User: What surface does the binder cover on this target, an HTH marR-type domain-containing protein?

Target: MNSLNALQRTFTANLLTTGRQWRRVVDLALSSYGISEAAAAPLLWIGRLGGGVRQVVLATYVGIEGPSLVRLLDQLENMDLVIRKDDPTDRRAKGLWLTPEGEALAARMEDALDELRGNILANVAPADLEAAVRVLKAFEEFETWKAVAAEQEPEKVL

Starting minibinder: DERRRRLLERAFDRILDRYERNPNAFSFRFLFRLLRLLLDYGLGDRFNDDRRRRFLRRNFGDVDDFYDRMDRRFRR

The predicted pose of the binder on its target:
């Protein structure tokens, strides 16, 4: 009994610390590109999601609040890496695109991060990485499955 | 598993009913995570009618660009 509980405690205790270490390593790896990890994240996600992505969608992928995202987008726009344009189907919504310079920088950063990940995980078996991804997915899905279960119990009130 | 798929399918219909009565009942973050879970369970074909497609467009914007970047399971 205690070995499983001990493993669960170890995983969650290390999750936050390791996440902070990852951010520091990324920030160092990207330092020569003149961009912090904080500003790099929205740039990379616009590239992955494609031109025209809306800010609320981007904020969700980056994992930050709207006002923080706006500040980072202002930085990226001032660096001529991102453009904000009106959505032709909804004048009140703005879409986000990379400039040619933003696309080139994002591509170089993706390559650098792929190399970094390969170096860090070089001695990790693919099956172990797959298991780790499944563990992280359980955390991601927890609140959603809780809400799904609540929809199956109509007589139960909050 | 098949049981979870059925639970998710039923829950989505109920969530959509509540959303249409009160769109503010659900945060964008919740709706987004629900969408990812539906796609993971192969329920993307549930988005082939006008009601569900309107829901997606209202909440996620340019749905076609969005889904082209995700695992293609939604379109299958």
């Amino acid at each position: 009994m205690n070995s499983l509980n001990a493993l669960q405690r170890t995983f969650t205790a290390n999750l936050l610390t390791t996440g902070r270490q990852w951010r520091r390593v990324v920030d160092l790896a990207l330092s020569s590109y003149g961009i912090s990890e904080a500003a790099a994240a929205p740039l990379l996600w616009i590239g992955r999601l494609g031109g025209g992505v809306r800010q609320v969608v981007l904020a969700t992928y980056v994992g930050i609040e709207g006002p923080s995202l706006v500040r980072l987008l202002d930085q990226l726009e001032n660096m001529d890496l991102v453009i904000r344009k009106d959505d032709p189907t909804d004048r009140r919504a703005k879409g986000l695109w990379l400039t040619p310079e933003g696309e080139a920088l994002a591509a170089r950063m993706e390559d650098a991060l792929d190399e970094l990940r390969g170096n860090i995980l070089a001695n990790v078996a693919p099956a172990d990485l797959e298991a780790a991804v499944r563990v992280l997915k359980a955390f991601e899905e927890f609140e959603t499955w809780k809400a799904v279960a609540a929809e199956q119990e109509p007589e139960k009130v909050l | 598993d098949e049981r979870r798929r059925r639970l998710l399918e039923r829950a989505f219909d109920r969530i959509l009913d509540r959303y249409e009565r009160n769109p503010n009942a659900f945060s964008f973050r919740f709706l987004f995570r629900l969408l990812r879970l539906l796609l993971d369970y192969g329920l993307g074909d549930r988005f082939n009618d006008d009601r569900r497609r309107r829901f997606l467009r209202r909440n996620f914007g340019d749905v076609d660009d969005f889904y082209d970047r995700m695992d293609r399971r939604f379109r299958r």

Reply: The binder's first two helices lie along the target's C-terminal stretch, where Thr144, Trp145 and Val148 sit among charged Lys137, Glu140, Glu141 and Glu151. Helix 2 also covers a target patch formed by Val56, Val57, Thr60 and Tyr61. All structures and outcomes here are computed, not measured. Each step modifies the template, meaning the best design so far.

User: Will R36D+F66L let the binder engage the target more strongly?

Reply: No, less strongly, by prediction. Binder Arg36 in helix 2 forms a salt bridge with target Glu140, while Phe66 in helix 5 grazes target Val57. Aspartate could repel Glu140, but the variant has no reliable pose and neither replacement is isolated. The template stays.

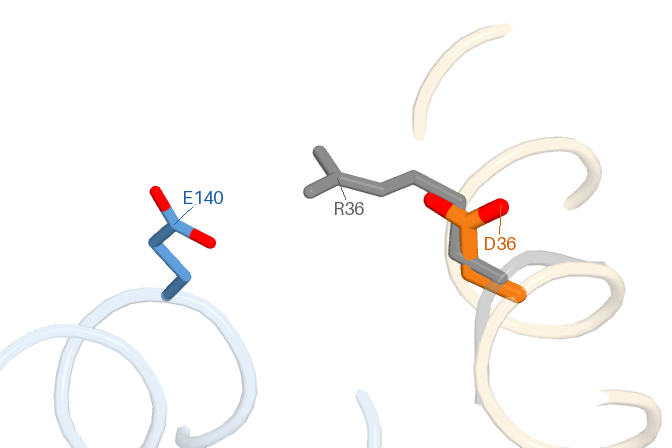
R36D beside target Glu140, with the old side chain gray, the new one orange and the target's residues blue. The close-ups each come from a single predicted structure, whose polar contacts are dashed; the text goes by what most predictions agree on, which may be fewer bonds.

User: True or false: A11V+L37F would boost affinity.

Reply: False; predicted affinity goes down. Binder Ala11 in helix 1 rests against target Val148 and Glu151, and Leu37 in helix 2 against target Glu141, Thr144 and Trp145. Larger side chains may crowd these sites, though no dependable pose confirms it.

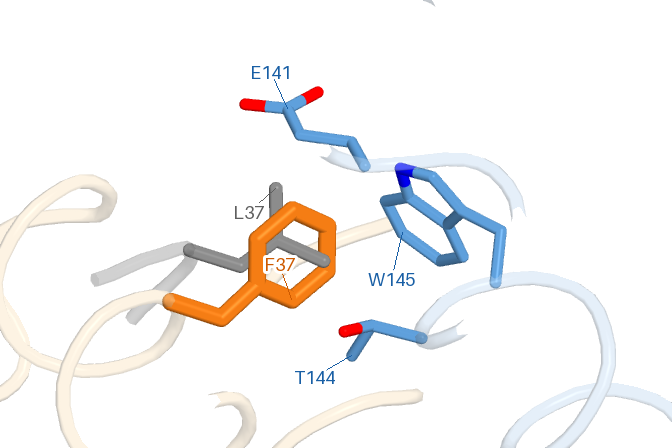
L37F with target Glu141, Thr144 and Trp145.

User: Does L8V+F66V strengthen, weaken or preserve binding?

Reply: Weakens, by this estimate. Binder Leu8 in helix 1 leans on target Trp145, and Phe66 brushes target Val57. Valine remains hydrophobic but may be too short at either site. The variant's placement is uncertain.

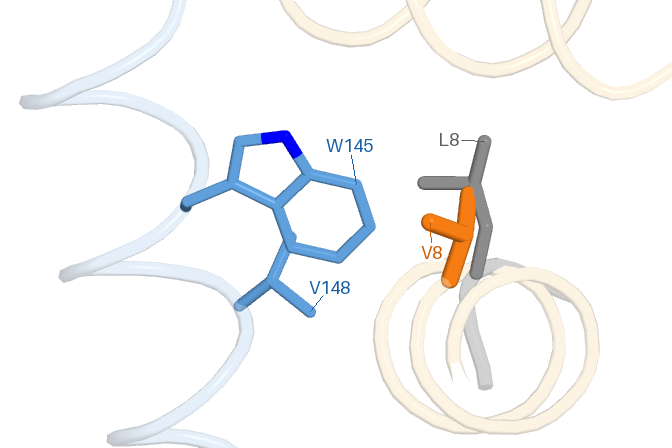
L8V with target Trp145 and Val148.

User: Tag F28M+M70I as better, worse or tie.

Reply: Better, by a large predicted margin, and it becomes the template. In helix 5, binder Met70 only skims target Tyr61, whereas Ile70 nestles against target Trp45, Arg48 and Leu49. In helix 2, Met28 keeps phenylalanine's contact with target Val56 but loses Val57. Binder Arg57 also gains hydrogen bonds to target Arg54 and Thr89. Branched isoleucine plausibly suits its largely hydrophobic patch, but neither replacement can take sole credit.

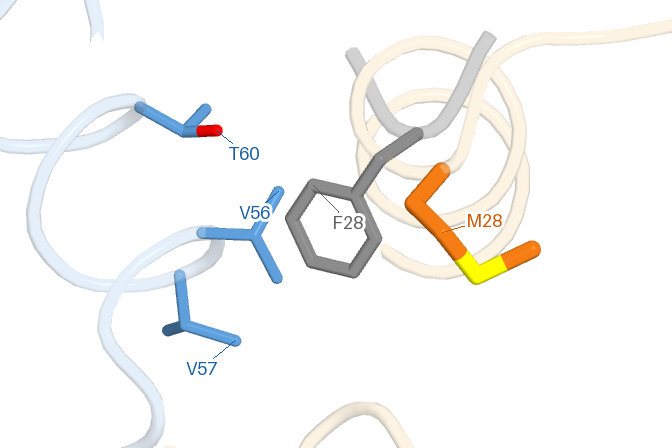
F28M with target Val56, Val57 and Thr60.

User: Will I15L+L34Y make the binder hold more strongly?

Reply: No, far less strongly in the model. In helix 2, binder Leu34 lightly touches target Thr144 and Val148; Tyr34 presses on both and on Ala147. In helix 1, Leu15 retains little of isoleucine's contact with target Glu151. Binder Leu7 also loses target Trp145, so extra local contact may come at the expense of the wider fit.

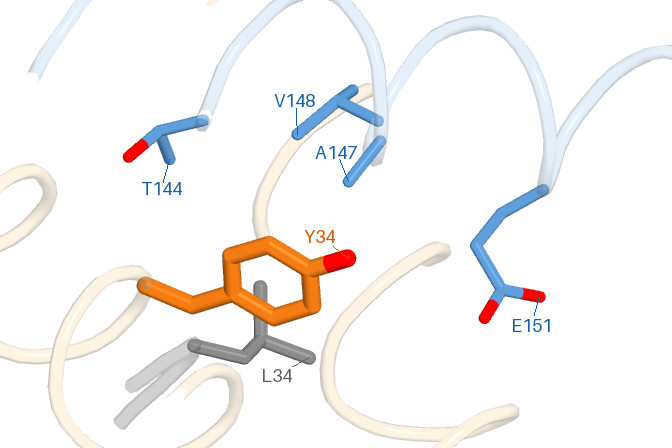
L34Y with target Thr144, Ala147, Val148 and Glu151.

User: True or false: L7I would raise affinity.

Reply: False; computed affinity falls sharply. Binder Leu7 in helix 1 meets target Trp145, Val148 and Gln152, but Ile7 reaches only Gln152. Binder Arg57 and Arg58 also lose their backbone hydrogen bonds to target Arg54. Branching nearer the backbone seems to fit this template poorly.

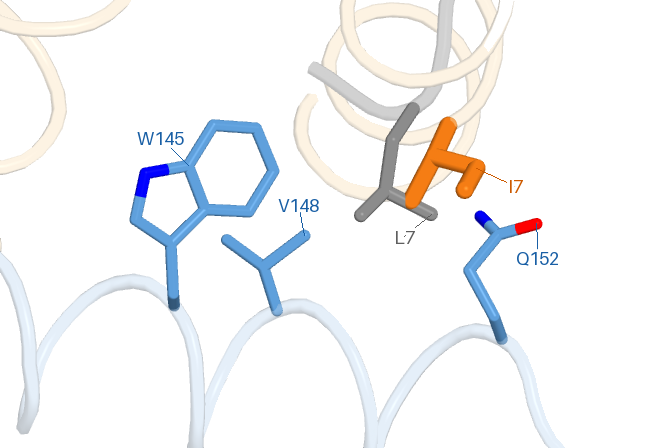
L7I with target Trp145, Val148 and Gln152.

User: What is your best estimate for R10E: strengthened, weakened or preserved binding?

Reply: Strengthened, by this estimate, so Glu10 joins the template. Binder Arg10 in helix 1 hydrogen-bonds to target Gln152, which glutamate hardly reaches, so the local contact doesn't explain the gain. Elsewhere, binder Arg76 gains a salt bridge to target Glu130, and binder Arg73 no longer sits near the like charge of target Arg48. A better charge balance may help this arginine-rich binder.

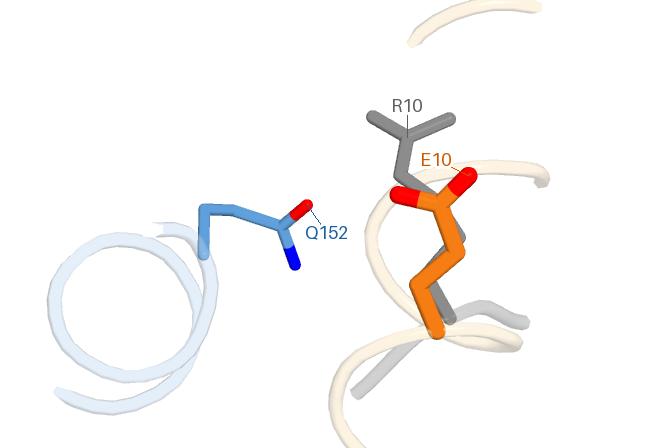
R10E with target Gln152.

User: Is F32M better, worse or a tie?

Reply: Far worse, as predicted. Binder Phe32 in helix 2 sits against target Val57, Thr60 and Tyr61, and so does methionine. However, binder Arg36 loses its contact with target Tyr61, and binder Phe60 with target Val56. The rigid ring may brace this region better than a flexible chain.

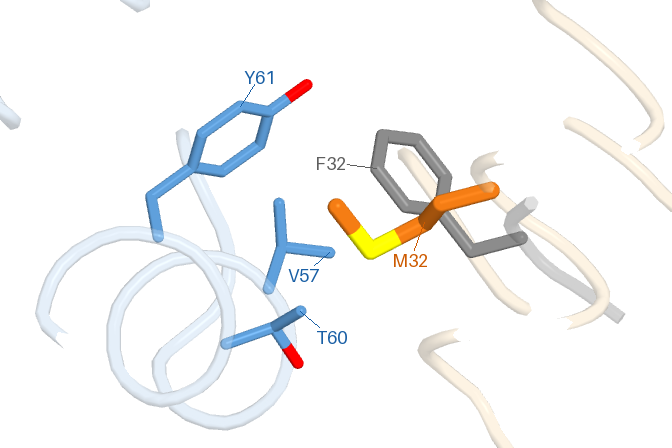
F32M with target Val57, Thr60 and Tyr61.

User: Will R18S+L34S give stronger engagement?

Reply: No, much weaker engagement is expected. Binder Arg18 in helix 1 makes a salt bridge with target Glu151, and Leu34 contacts target Thr144. Serine supplies neither the charge nor the hydrophobic bulk, a likely cost, although no trustworthy pose emerges.

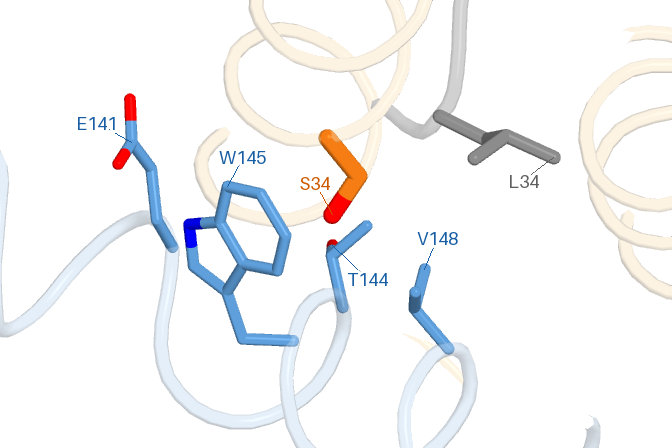
L34S overlaid on the template's pose, with target Glu141, Thr144, Trp145 and Val148.

User: True or false: E10P+F32Y would boost affinity.

Reply: False; modelled affinity drops steeply. Binder Tyr32 keeps phenylalanine's contacts and adds a hydrogen bond to target Tyr61, while Pro10 loses glutamate's faint touch on target Gln152. Binder Leu8 also loses target Val148. Proline may distort helix 1, so tyrosine's own effect remains unknown.

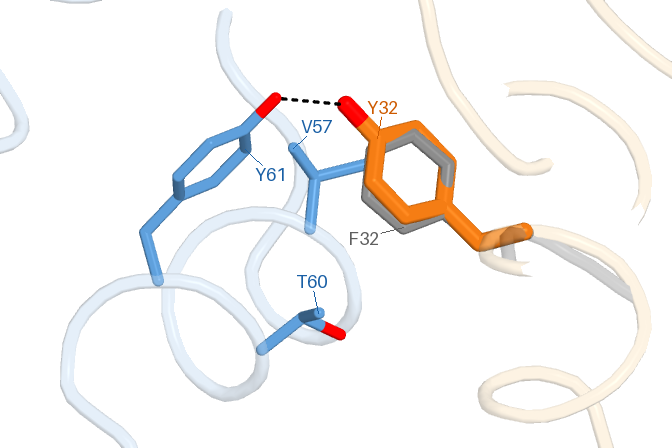
F32Y with target Val57, Thr60 and Tyr61.

User: Would L34F+R69Y strengthen, weaken or preserve binding?

Reply: Weaken it greatly, by this estimate. Binder Arg69 in helix 5 hydrogen-bonds to the backbone of target Gly47 and Arg48, and Leu34 lies against target Thr144. Tyrosine may not reproduce those bonds, and phenylalanine may crowd its site, but the variant cannot be placed reliably.

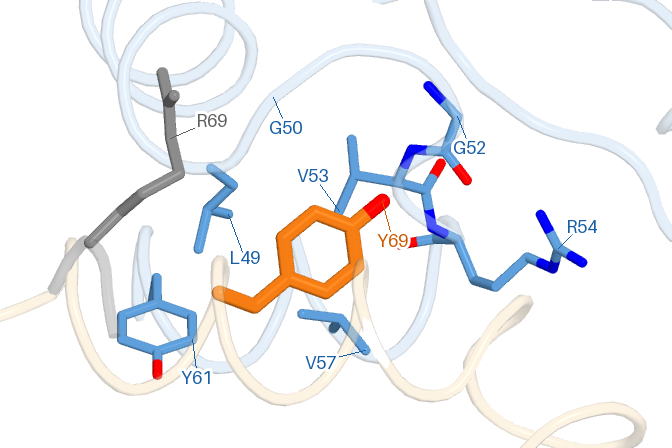
R69Y overlaid on the template's pose, with target Leu49, Gly50, Gly52, Val53, Arg54, Val57 and Tyr61.

User: Tag R69I alone: better, worse or tie.

Reply: Worse, by a wide predicted margin. Isoleucine's side chain cannot donate the hydrogen bonds that binder Arg69 offers the target backbone. There is no convincing pose, but this lone replacement suggests that arginine's reach and polar tip matter.

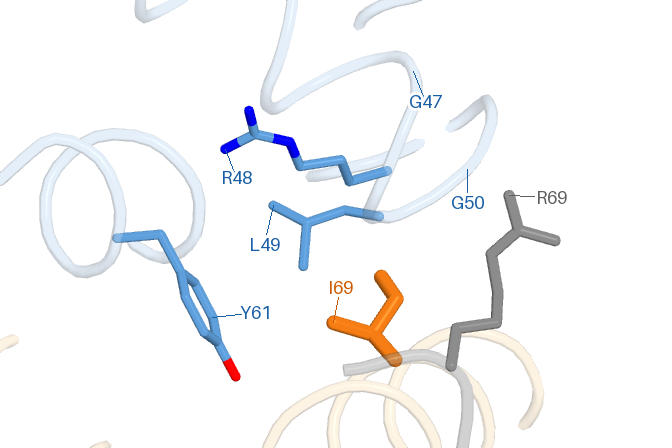
R69I overlaid on the template's pose, with target Gly47, Arg48, Leu49, Gly50 and Tyr61.

User: Will L7I+R33Q let the binder engage more strongly?

Reply: Yes, more strongly by prediction, and both enter the template. In helix 2, binder Arg33 just grazes target Thr60 and Thr144, while the shorter, neutral Gln33 settles against Thr60. Ile7 keeps contact with target Gln152 but loses Leu7's backbone hydrogen bond to it. L7I alone fares badly on the earlier template, so either Gln33 compensates or isoleucine costs less now that Leu7 no longer rests on target Trp145 and Val148.

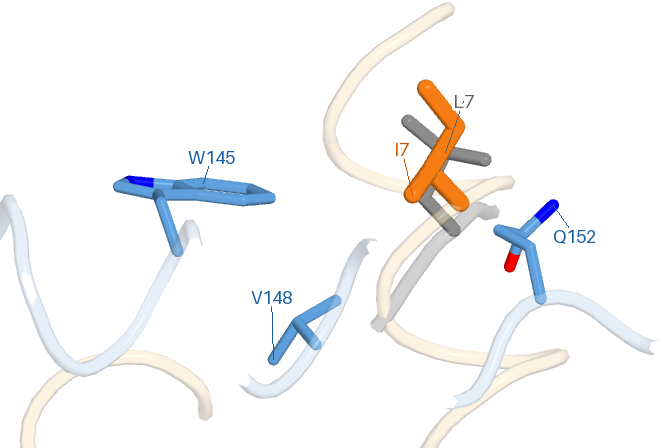
L7I with target Trp145, Val148 and Gln152.

User: True or false: R73F would increase affinity.

Reply: False; expected affinity goes far down. Binder Arg73 lies in a loop without a consistent target contact, and the variant has no dependable pose, so the contacts leave this unexplained.

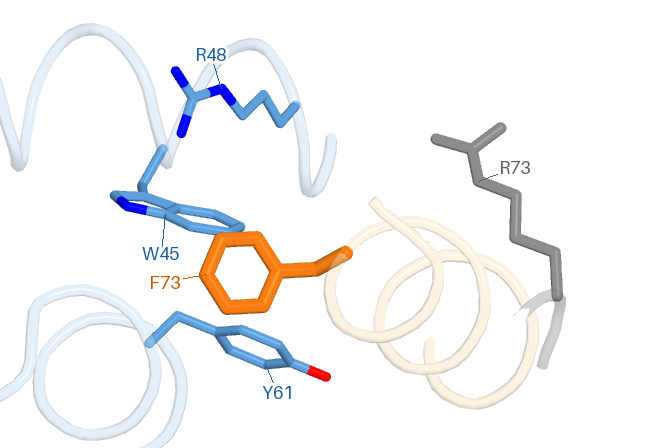
R73F overlaid on the template's pose, with target Trp45, Arg48 and Tyr61.

User: Do you estimate that I15V+R69I strengthens, weakens or preserves binding?

Reply: Weakens it greatly, by this estimate. Binder Ile15 contacts target Glu151, and Arg69 now bonds to the backbone of target Arg48 and Leu49. The variant's placement is unclear, but the result matches R69I alone and says little about the smaller valine.

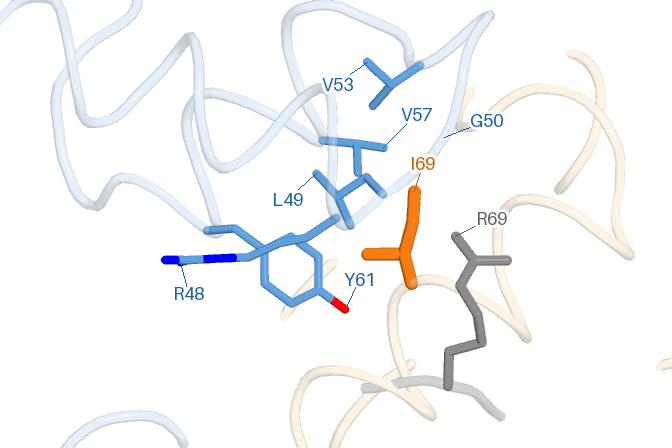
R69I overlaid on the template's pose, with target Arg48, Leu49, Gly50, Val53, Val57 and Tyr61.

User: Is E10R better, worse or a tie?

Reply: Far worse in the prediction. Binder Glu10 only brushes target Gln152, yet restoring arginine leaves no reliable pose. This agrees with the R10E step and suggests an effect of charge rather than direct contact.

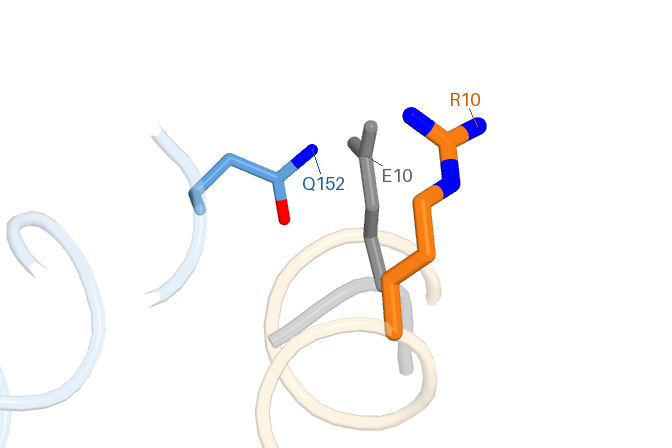
E10R with target Gln152.

User: Which design comes out best overall?

Reply: The one carrying L7I+R10E+F28M+R33Q+M70I, which has a confidently modelled interface and is predicted to bind far better than the start.

Final sequence: DERRRRILEEAFDRILDRYERNPNAFSMRFLFQLLRLLLDYGLGDRFNDDRRRRFLRRNFGDVDDFYDRIDRRFRR

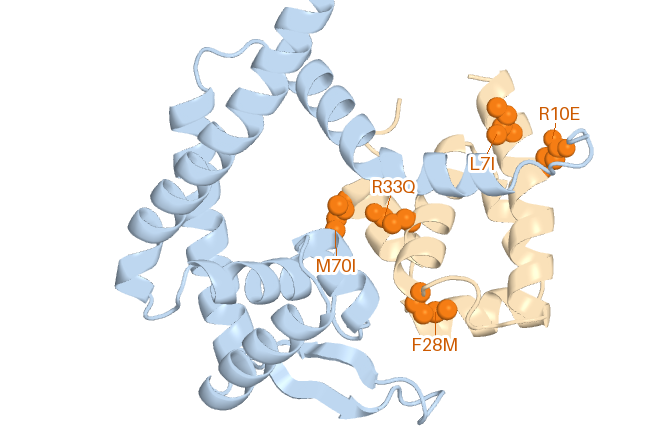
The whole final complex, with the target pale blue, the binder pale orange and side chains that differ from the start as orange spheres.

User: What does this target want from a binder?

Reply: The predictions favor hydrophobic contact across both target regions. Binder Leu8, Ala11, Leu37 and Tyr41 cover the area around target Trp145 and Val148. Binder position 32 prefers phenylalanine to methionine against target Val57, Thr60 and Tyr61, and binder Ile70, introduced alongside Met28, reaches target Trp45, Arg48 and Tyr61.

Around these, they favor arginine at binder position 69 for bonding to the target backbone, and glutamate over arginine at position 10. The best design also keeps salt bridges from binder Arg18, Arg36 and Asp40 to target Glu151, Glu140 and Lys137, respectively.

They disfavor isoleucine at binder position 69 and phenylalanine at 73, while Ile7 depends on context. Aromatics or serine at 34, proline at 10, aspartate at 36 and smaller residues at 66 also look unfavorable, though each appears only in a paired replacement.